# A nanobody against the active-site face of thioredoxin

The surface our binder covers is a patch of loops on thioredoxin from Chlamydia pneumoniae: an exposed active-site tryptophan, acidic side chains nearby, and a stretch of open backbone.

Target sequence: MVKIISSENFDSFIASGLVLVDFFAEWCGPCRMLTPILENLAAELPHVTIGKINIDENSKPAETYEVSSIPTLILFKDGNEVARVVGLKDKEFLTNLINKHA

Starting nanobody: DVQLVESGGGSVQAGGSLRLSCAASGRTSDIYIMAWFRQAPGKEREFVVAIMLSSGITSYADSVKGRFTISVDNAKDTVYLQMNSLKPEDTAVYYCAALLYSSWSSGDYDYWGLGTQVTVSS

Structure prediction before any mutation:
Amino acid sequence: MVKIISSENFDSFIASGLVLVDFFAEWCGPCRMLTPILENLAAELPHVTIGKINIDENSKPAETYEVSSIPTLILFKDGNEVARVVGLKDKEFLTNLINKHA
Amino acid sequence: DVQLVESGGGSVQAGGSLRLSCAASGRTSDIYIMAWFRQAPGKEREFVVAIMLSSGITSYADSVKGRFTISVDNAKDTVYLQMNSLKPEDTAVYYCAALLYSSWSSGDYDYWGLGTQVTVSS
Repeated sequence: MVKIISSENFDSFIASGLVLVDFFAEWCGPCRMLTPILENLAAELPHVTIGKINIDENSKPAETYEVSSIPTLILFKDGNEVARVVGLKDKEFLTNLINKHA
Repeated sequence: DVQLVESGGGSVQAGGSLRLSCAASGRTSDIYIMAWFRQAPGKEREFVVAIMLSSGITSYADSVKGRFTISVDNAKDTVYLQMNSLKPEDTAVYYCAALLYSSWSSGDYDYWGLGTQVTVSS
């Protein structure tokens, strides 16, 4: 299940393990298409934690990580960014990305 | 009451470029997001690109990413769409849209222009 995160819990959410964060907004057409893909990944890949953060409600993490386009997915390992992808990607792409850093 | 006027449409050969403009007037300080949508005959209107005016954060449809670039001139309340490497599938009426601060959570754009035709020949 994809978790909804906020500015207040962002740091603790990414702090340990392999964590994928989707930066999104409601005005972002491609962001809507990404959600079902991420739910499938969360169900299939128990070794990754997946969250999404609305940049309109929670601007600070997007500023900190210099997110300039959405959707942006950032993969963290133990709190450190190890990969980032901009734009809509399919399940196979994201699965390979996640497993590369497992 | 925001008014949006598109310009810059026309006909071009595949591989060519066009630059669209959208001039906003009226209560433009209320605008949070400016966007471009397009609609080809017989198809649903589709999202092309949007920009958050305050921060410059953008979102591009996958089909246009790398080929189209949105920019803004806040002093004139005008947004631009630079369209490069055009393909016949880009043929459509392009609409400018504005989302107000009061509507940010709905994702339903509040104001729309009348559109400008872009035709790309093979």

Numbering runs sequentially along each chain, without an antibody scheme. Every structure and every effect on binding here is computed rather than measured. Mutations are always in the binder, and each mutant is compared with the template, the best design so far.

## Around the target's Trp27

Is Y32F+Y109H a weaker or stronger partner for the target?

Prediction: Much weaker, it appears. In the template, Tyr32 in CDR1 packs against and hydrogen-bonds to the target's Asp56, while Tyr109 in CDR3 bonds to the backbone of the target's Trp27. Phenylalanine lacks the hydroxyl and histidine has less reach, so both bonds may be at risk, but the mutant has no reliable pose to inspect.

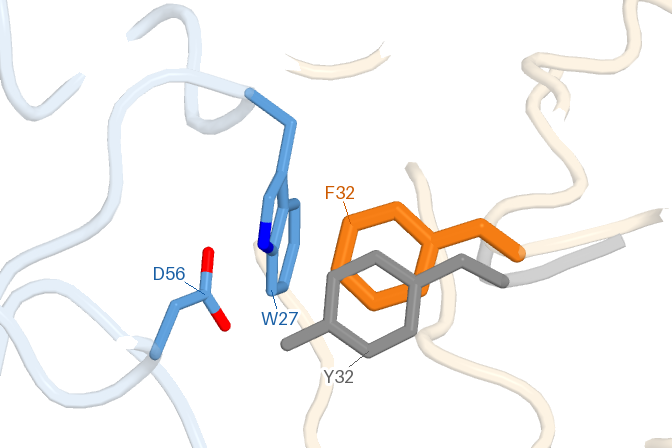
Y32F beside the target's Trp27 and Asp56, with the old side chain gray, the new one orange and target residues blue. Only one of the repeated predictions is pictured each time, with dashes for its possible hydrogen bonds; the description keeps to bonds found in a majority of the models.

Gain, loss or no change from T58I+L99F?

Prediction: A large loss. Thr58 in CDR2 makes backbone hydrogen bonds to the target's Ser68, Ser69 and Ile70, and Leu99 in CDR3 rests on its Trp27. Phenylalanine might crowd that tryptophan, though with no dependable model we cannot blame either mutation.

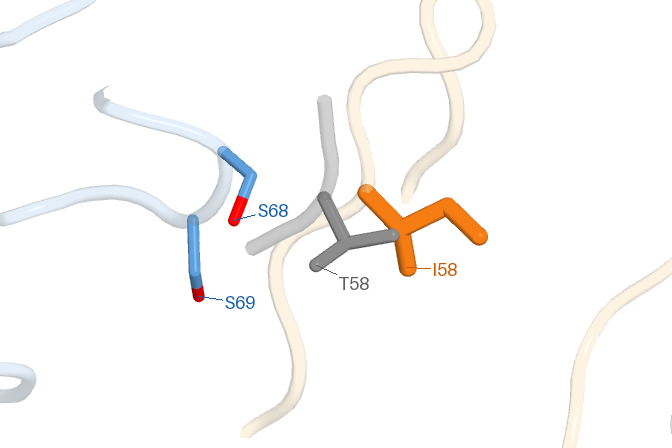
T58I with the target's Ser68 and Ser69.

Is it correct to say that M52F+L99D outperforms the template?

Prediction: No, it underperforms badly. Met52 in CDR2 and Leu99 both lie against the target's Trp27. A rigid ring and a carboxylate may suit that surface poorly, but the mutant's position is too uncertain to tell.

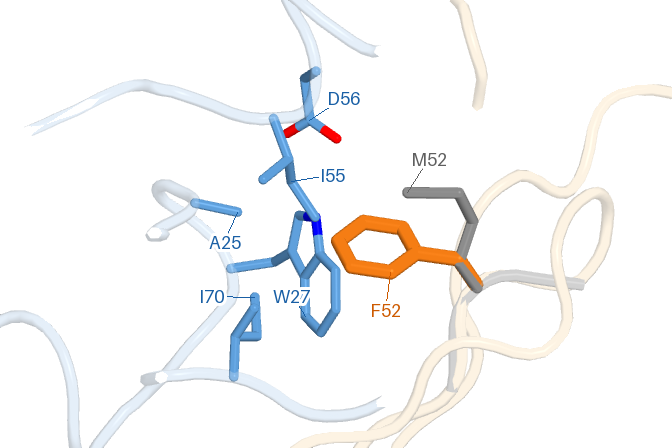
M52F, laid onto the template's pose, with the target's Ala25, Trp27, Ile55, Asp56 and Ile70.

Could you tell me whether I33Y+G107D tends to improve or spoil binding?

Prediction: It tends to spoil it severely, leaving no trustworthy pose. Ile33 in CDR1 packs against the target's Trp27, and Gly107 in CDR3 grazes its Glu26 and Trp27. Tyrosine may be too large, and aspartate could repel the glutamate. The starting design remains our template.

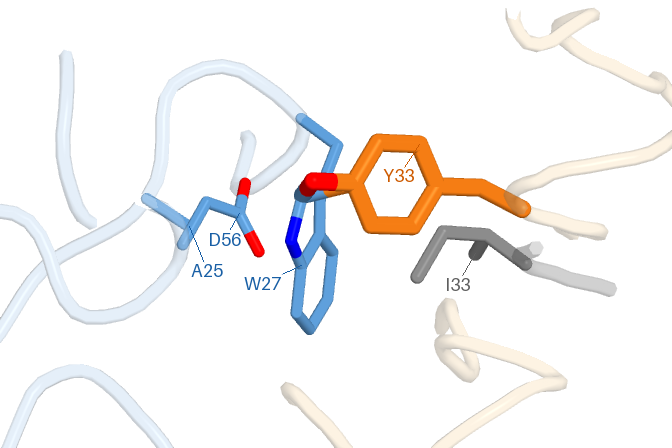
I33Y with the target's Ala25, Trp27 and Asp56.

## The CDR2 backbone pairing and the CDR3 loop

Does T58L+W104K make a weaker or stronger partner?

Prediction: Stronger, it appears. Leu58 keeps threonine's backbone bonds and adds packing against the target's Ser69. In CDR3, Trp104 lay on the target's Asp56 and Glu57, whereas Lys104 only brushes Glu26 and Asp56, though its charge may suit those acids. The binder's Ile57 now reaches the target's Trp27, and its Lys65 no longer sits close to the target's like-charged Lys89. The credit cannot be divided, and both mutations enter the template.

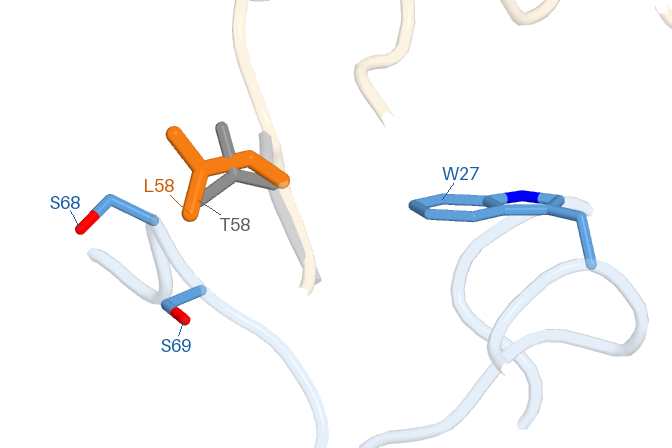
T58L with the target's Trp27, Ser68 and Ser69.

What about L58A+S106A: gain, loss or no change?

Prediction: A large loss. Ala58 holds the backbone bonds but gives up the packing on the target's Ser69. In CDR3, Ser106's backbone bond to the target's Arg32 disappears. The binder's Leu99 also leaves the target's Trp27, and the two lysines approach again. Backbone pairing alone seems insufficient.

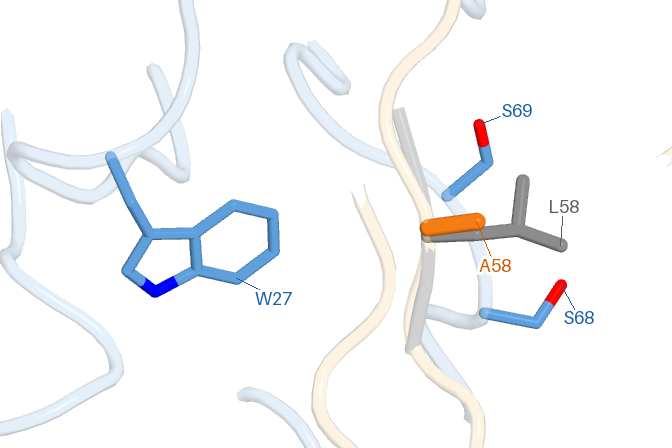
L58A with the target's Trp27, Ser68 and Ser69.

Would you say that I57T+L99R+K104G outperforms the template?

Prediction: No, it falls far short. Ile57 in CDR2 contacts the target's Trp27, Ile55, Ser68 and Ile70, and the smaller threonine keeps only Trp27 and Ile70. Arg99 hardly meets the tryptophan, Gly104 makes no lasting contact, and Leu58 slips off the target's Ser69. The combined loss of packing is a plausible cause.

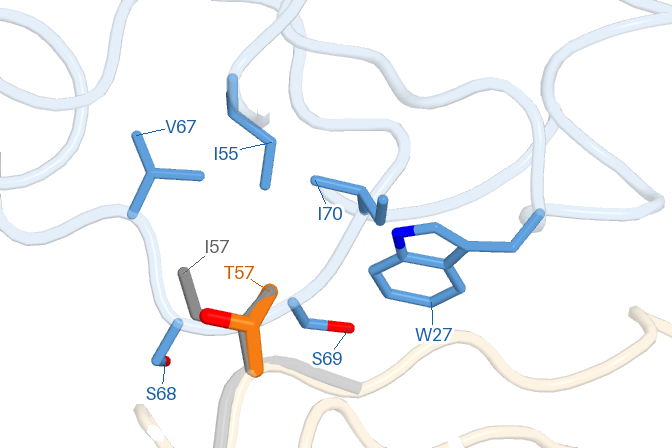
I57T with the target's Trp27, Ile55, Val67, Ser68, Ser69 and Ile70.

Does Y32A+L58F tend to improve or spoil binding?

Prediction: It tends to spoil it. Ala32 loses both the hydrogen bond and the packing that tyrosine offered the target's Asp56. Phe58 still lies on the target's Ser69 but drops the backbone bond to it. The binder's Lys104 settles against Asp56, apparently without making up the difference.

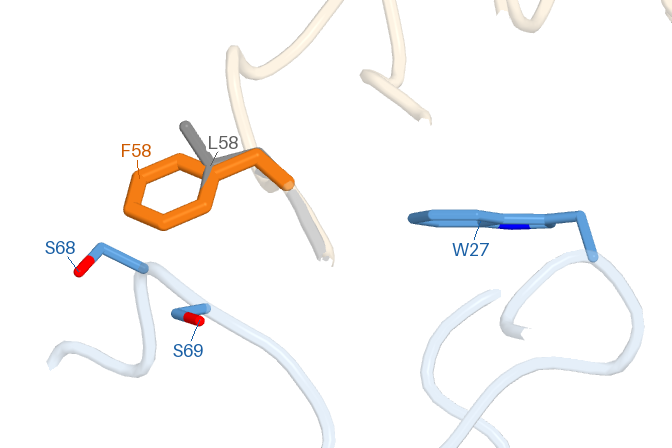
L58F with the target's Trp27, Ser68 and Ser69.

Is G107Y+Y109I a weaker or stronger partner?

Prediction: Weaker, it appears. Tyr107 packs on the target's Glu26 and Trp27, which glycine only skimmed. But Ile109 has no hydroxyl to bond to that tryptophan's backbone, and the binder's Leu99 loses its packing there too. The new surface seems not to repay these losses.

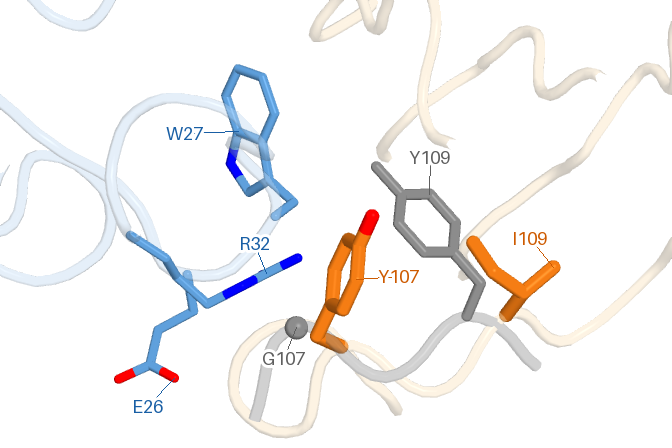
G107Y and Y109I with the target's Glu26, Trp27 and Arg32.

## Side chains facing the target's Trp27 and Ile70

Gain, loss or no change from I33W+I57N?

Prediction: A large loss, with no convincing placement on the target. Both isoleucines touch the target's Trp27, and Ile57 also covers its Ile55, Ser68 and Ile70. Tryptophan may overfill the first site, while asparagine brings a polar amide to the largely greasy second.

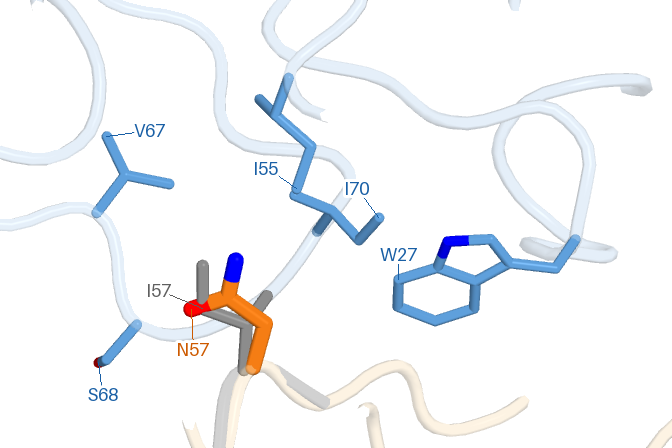
I57N, laid onto the template's pose, with the target's Trp27, Ile55, Val67, Ser68 and Ile70.

Is it correct that I33Q+A50F+S105K outperforms the template?

Prediction: No, it does far worse. Ile33 and CDR2's Ala50 both pack against the target's Trp27, while Ser105 in CDR3 lightly touches its Glu26 and Glu57. Replacing a methyl group with a benzyl group could leave the tryptophan no room, but there is no reliable pose to confirm this.

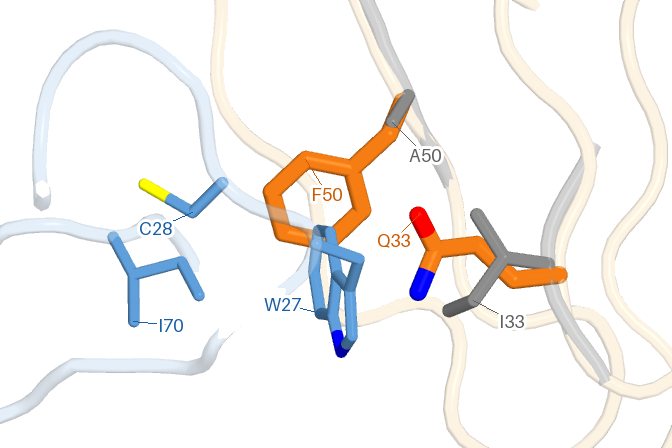
A50F and I33Q, laid onto the template's pose, with the target's Trp27, Cys28 and Ile70.

Can you say whether I33V+L99N tends to improve or spoil binding?

Prediction: It tends to improve it. Val33 still packs on the target's Trp27 with one carbon fewer. Asn99 makes only glancing contact where leucine packed, and the binder's Ile57 withdraws from the tryptophan. These contacts do not explain the gain, although the large or polar residues tried at 33 hint that a compact hydrophobe fits best. Both mutations join the template.

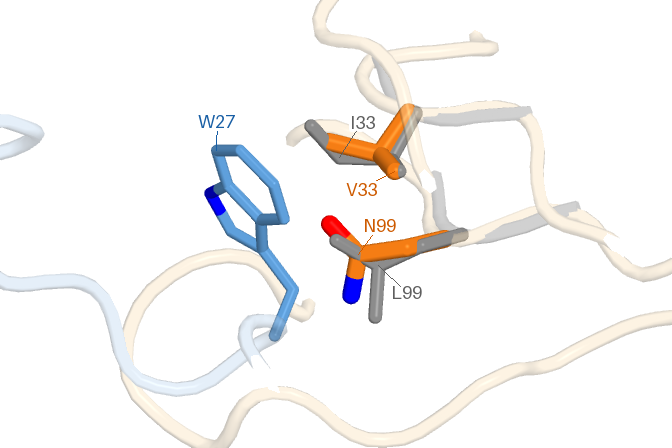
I33V and L99N with the target's Trp27.

Does S59N+S105H give a weaker or stronger partner?

Prediction: Much weaker, it appears. Ser59 in CDR2 tucks against the target's Cys28 and Ile70 and bonds to the latter's backbone. In this template, Ser105 bonds to the target's Glu57. Larger side chains may not reproduce these short-range bonds, though the mutant cannot be placed with confidence.

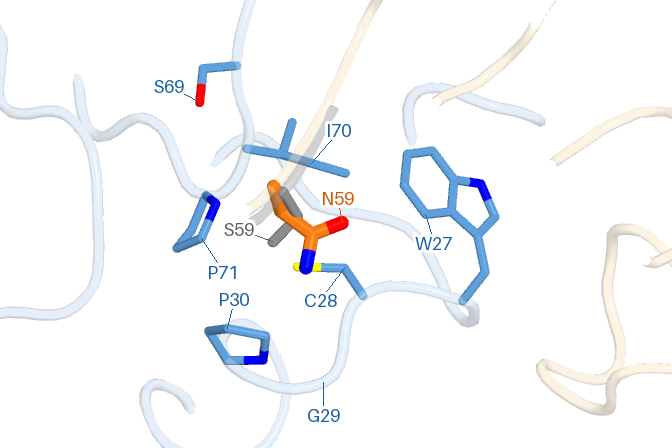
S59N with the target's Trp27, Cys28, Gly29, Pro30, Ser69, Ile70 and Pro71.

## Between the target's Trp27 and Asp56

And M52R+G107A: gain, loss or no change?

Prediction: No real change. Arg52 packs on the target's Trp27 as methionine did and adds a salt bridge to its Asp56. Ala107 grazes the target's Glu26 and Arg32 but no longer Trp27, and the binder's Ser106 loses its backbone bond to Arg32. These effects may cancel, and the template stays.

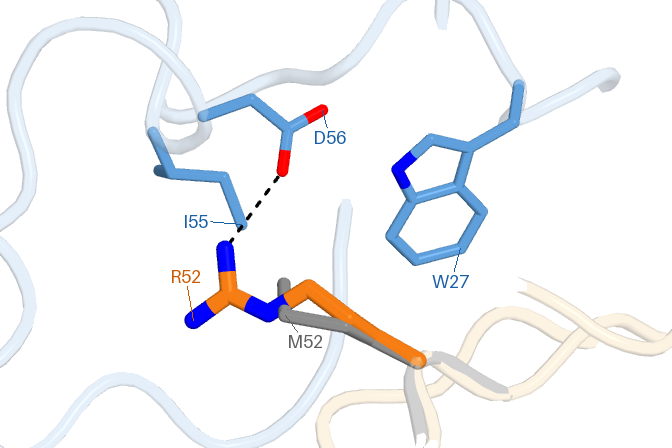
M52R with the target's Trp27, Ile55 and Asp56.

Would you say that M52R+N99L+G107A outperforms the template?

Prediction: Yes, it does. Only Leu99 separates this mutant from the previous one, so leucine is favored over asparagine in this setting. It restores packing on the target's Trp27. Arg52 packs and bridges as before and now also bonds to the backbone of the target's Ile55, while Ala107 stays peripheral and Ser106's bond is still absent. The earlier gain may therefore have owed more to Val33 than to Asn99. All three mutations are carried forward.

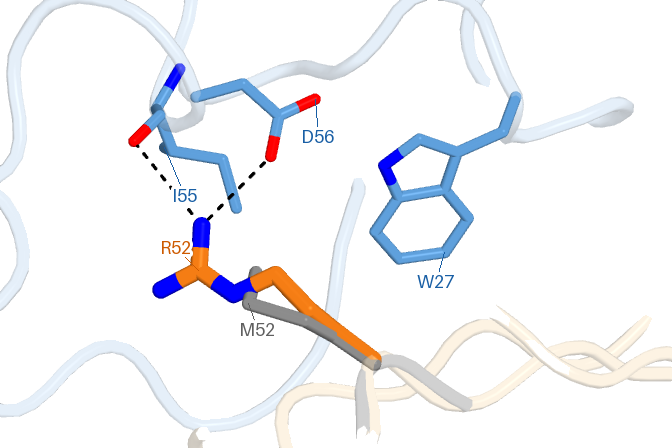
M52R in the triple mutant, with the target's Trp27, Ile55 and Asp56.

Could you tell me whether R52V+K104E tends to improve or spoil binding?

Prediction: It tends to spoil it. Val52 still touches the target's Trp27 but forfeits the salt bridge and the bond to Ile55. Glu104 loses lysine's light contacts and may be repelled by the target's acids. The binder's Ser105 releases the target's Glu57, and a new backbone bond from Ser106 to the target's Trp27 apparently does not compensate.

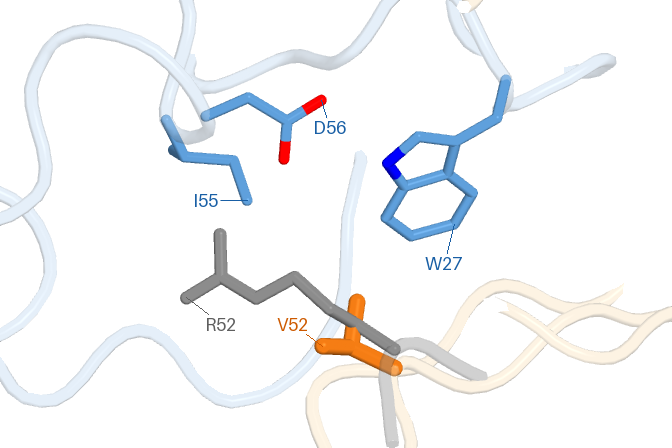
R52V with the target's Trp27, Ile55 and Asp56.

## The whole interface

The best design carries I33V+M52R+T58L+W104K+G107A. It has a confidently modelled interface and is predicted to bind far better than the start.

Final nanobody: DVQLVESGGGSVQAGGSLRLSCAASGRTSDIYVMAWFRQAPGKEREFVVAIRLSSGILSYADSVKGRFTISVDNAKDTVYLQMNSLKPEDTAVYYCAALLYSSKSSADYDYWGLGTQVTVSS

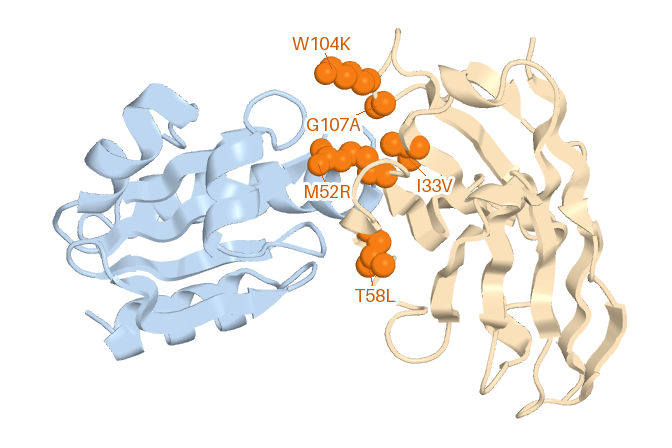
The final complex, with the target pale blue, the binder pale orange and side chains that differ from the start as orange spheres.

What does this target want? Most mutations came in groups, so single-position lessons are inferences. The predictions favor surrounding its Trp27 with compact hydrophobes, the binder's Val33, Ala50 and Leu99, while Tyr109 packs there and bonds to the backbone. Along the target's Ser68 to Ile70, they favor backbone pairing through Leu58, flanked by a greasy Ile57 and a small, hydrogen-bonding Ser59. In the framework, Phe47 covers the target's Cys28 to Pro30 and Lys65 bonds to its Val86 backbone, though neither binder residue was varied.

On the acidic side, the predictions favor hydrogen-bond donors and positive charge: the binder's Tyr32 and Arg52 for the target's Asp56, Ser105 for its Glu57, and perhaps Lys104 nearby. They argue against aromatic rings at binder positions 33, 50, 52 and 99, acids at 99, 104 and 107, and stripping away the packing at 57 and 58 or the hydroxyls at 32 and 109.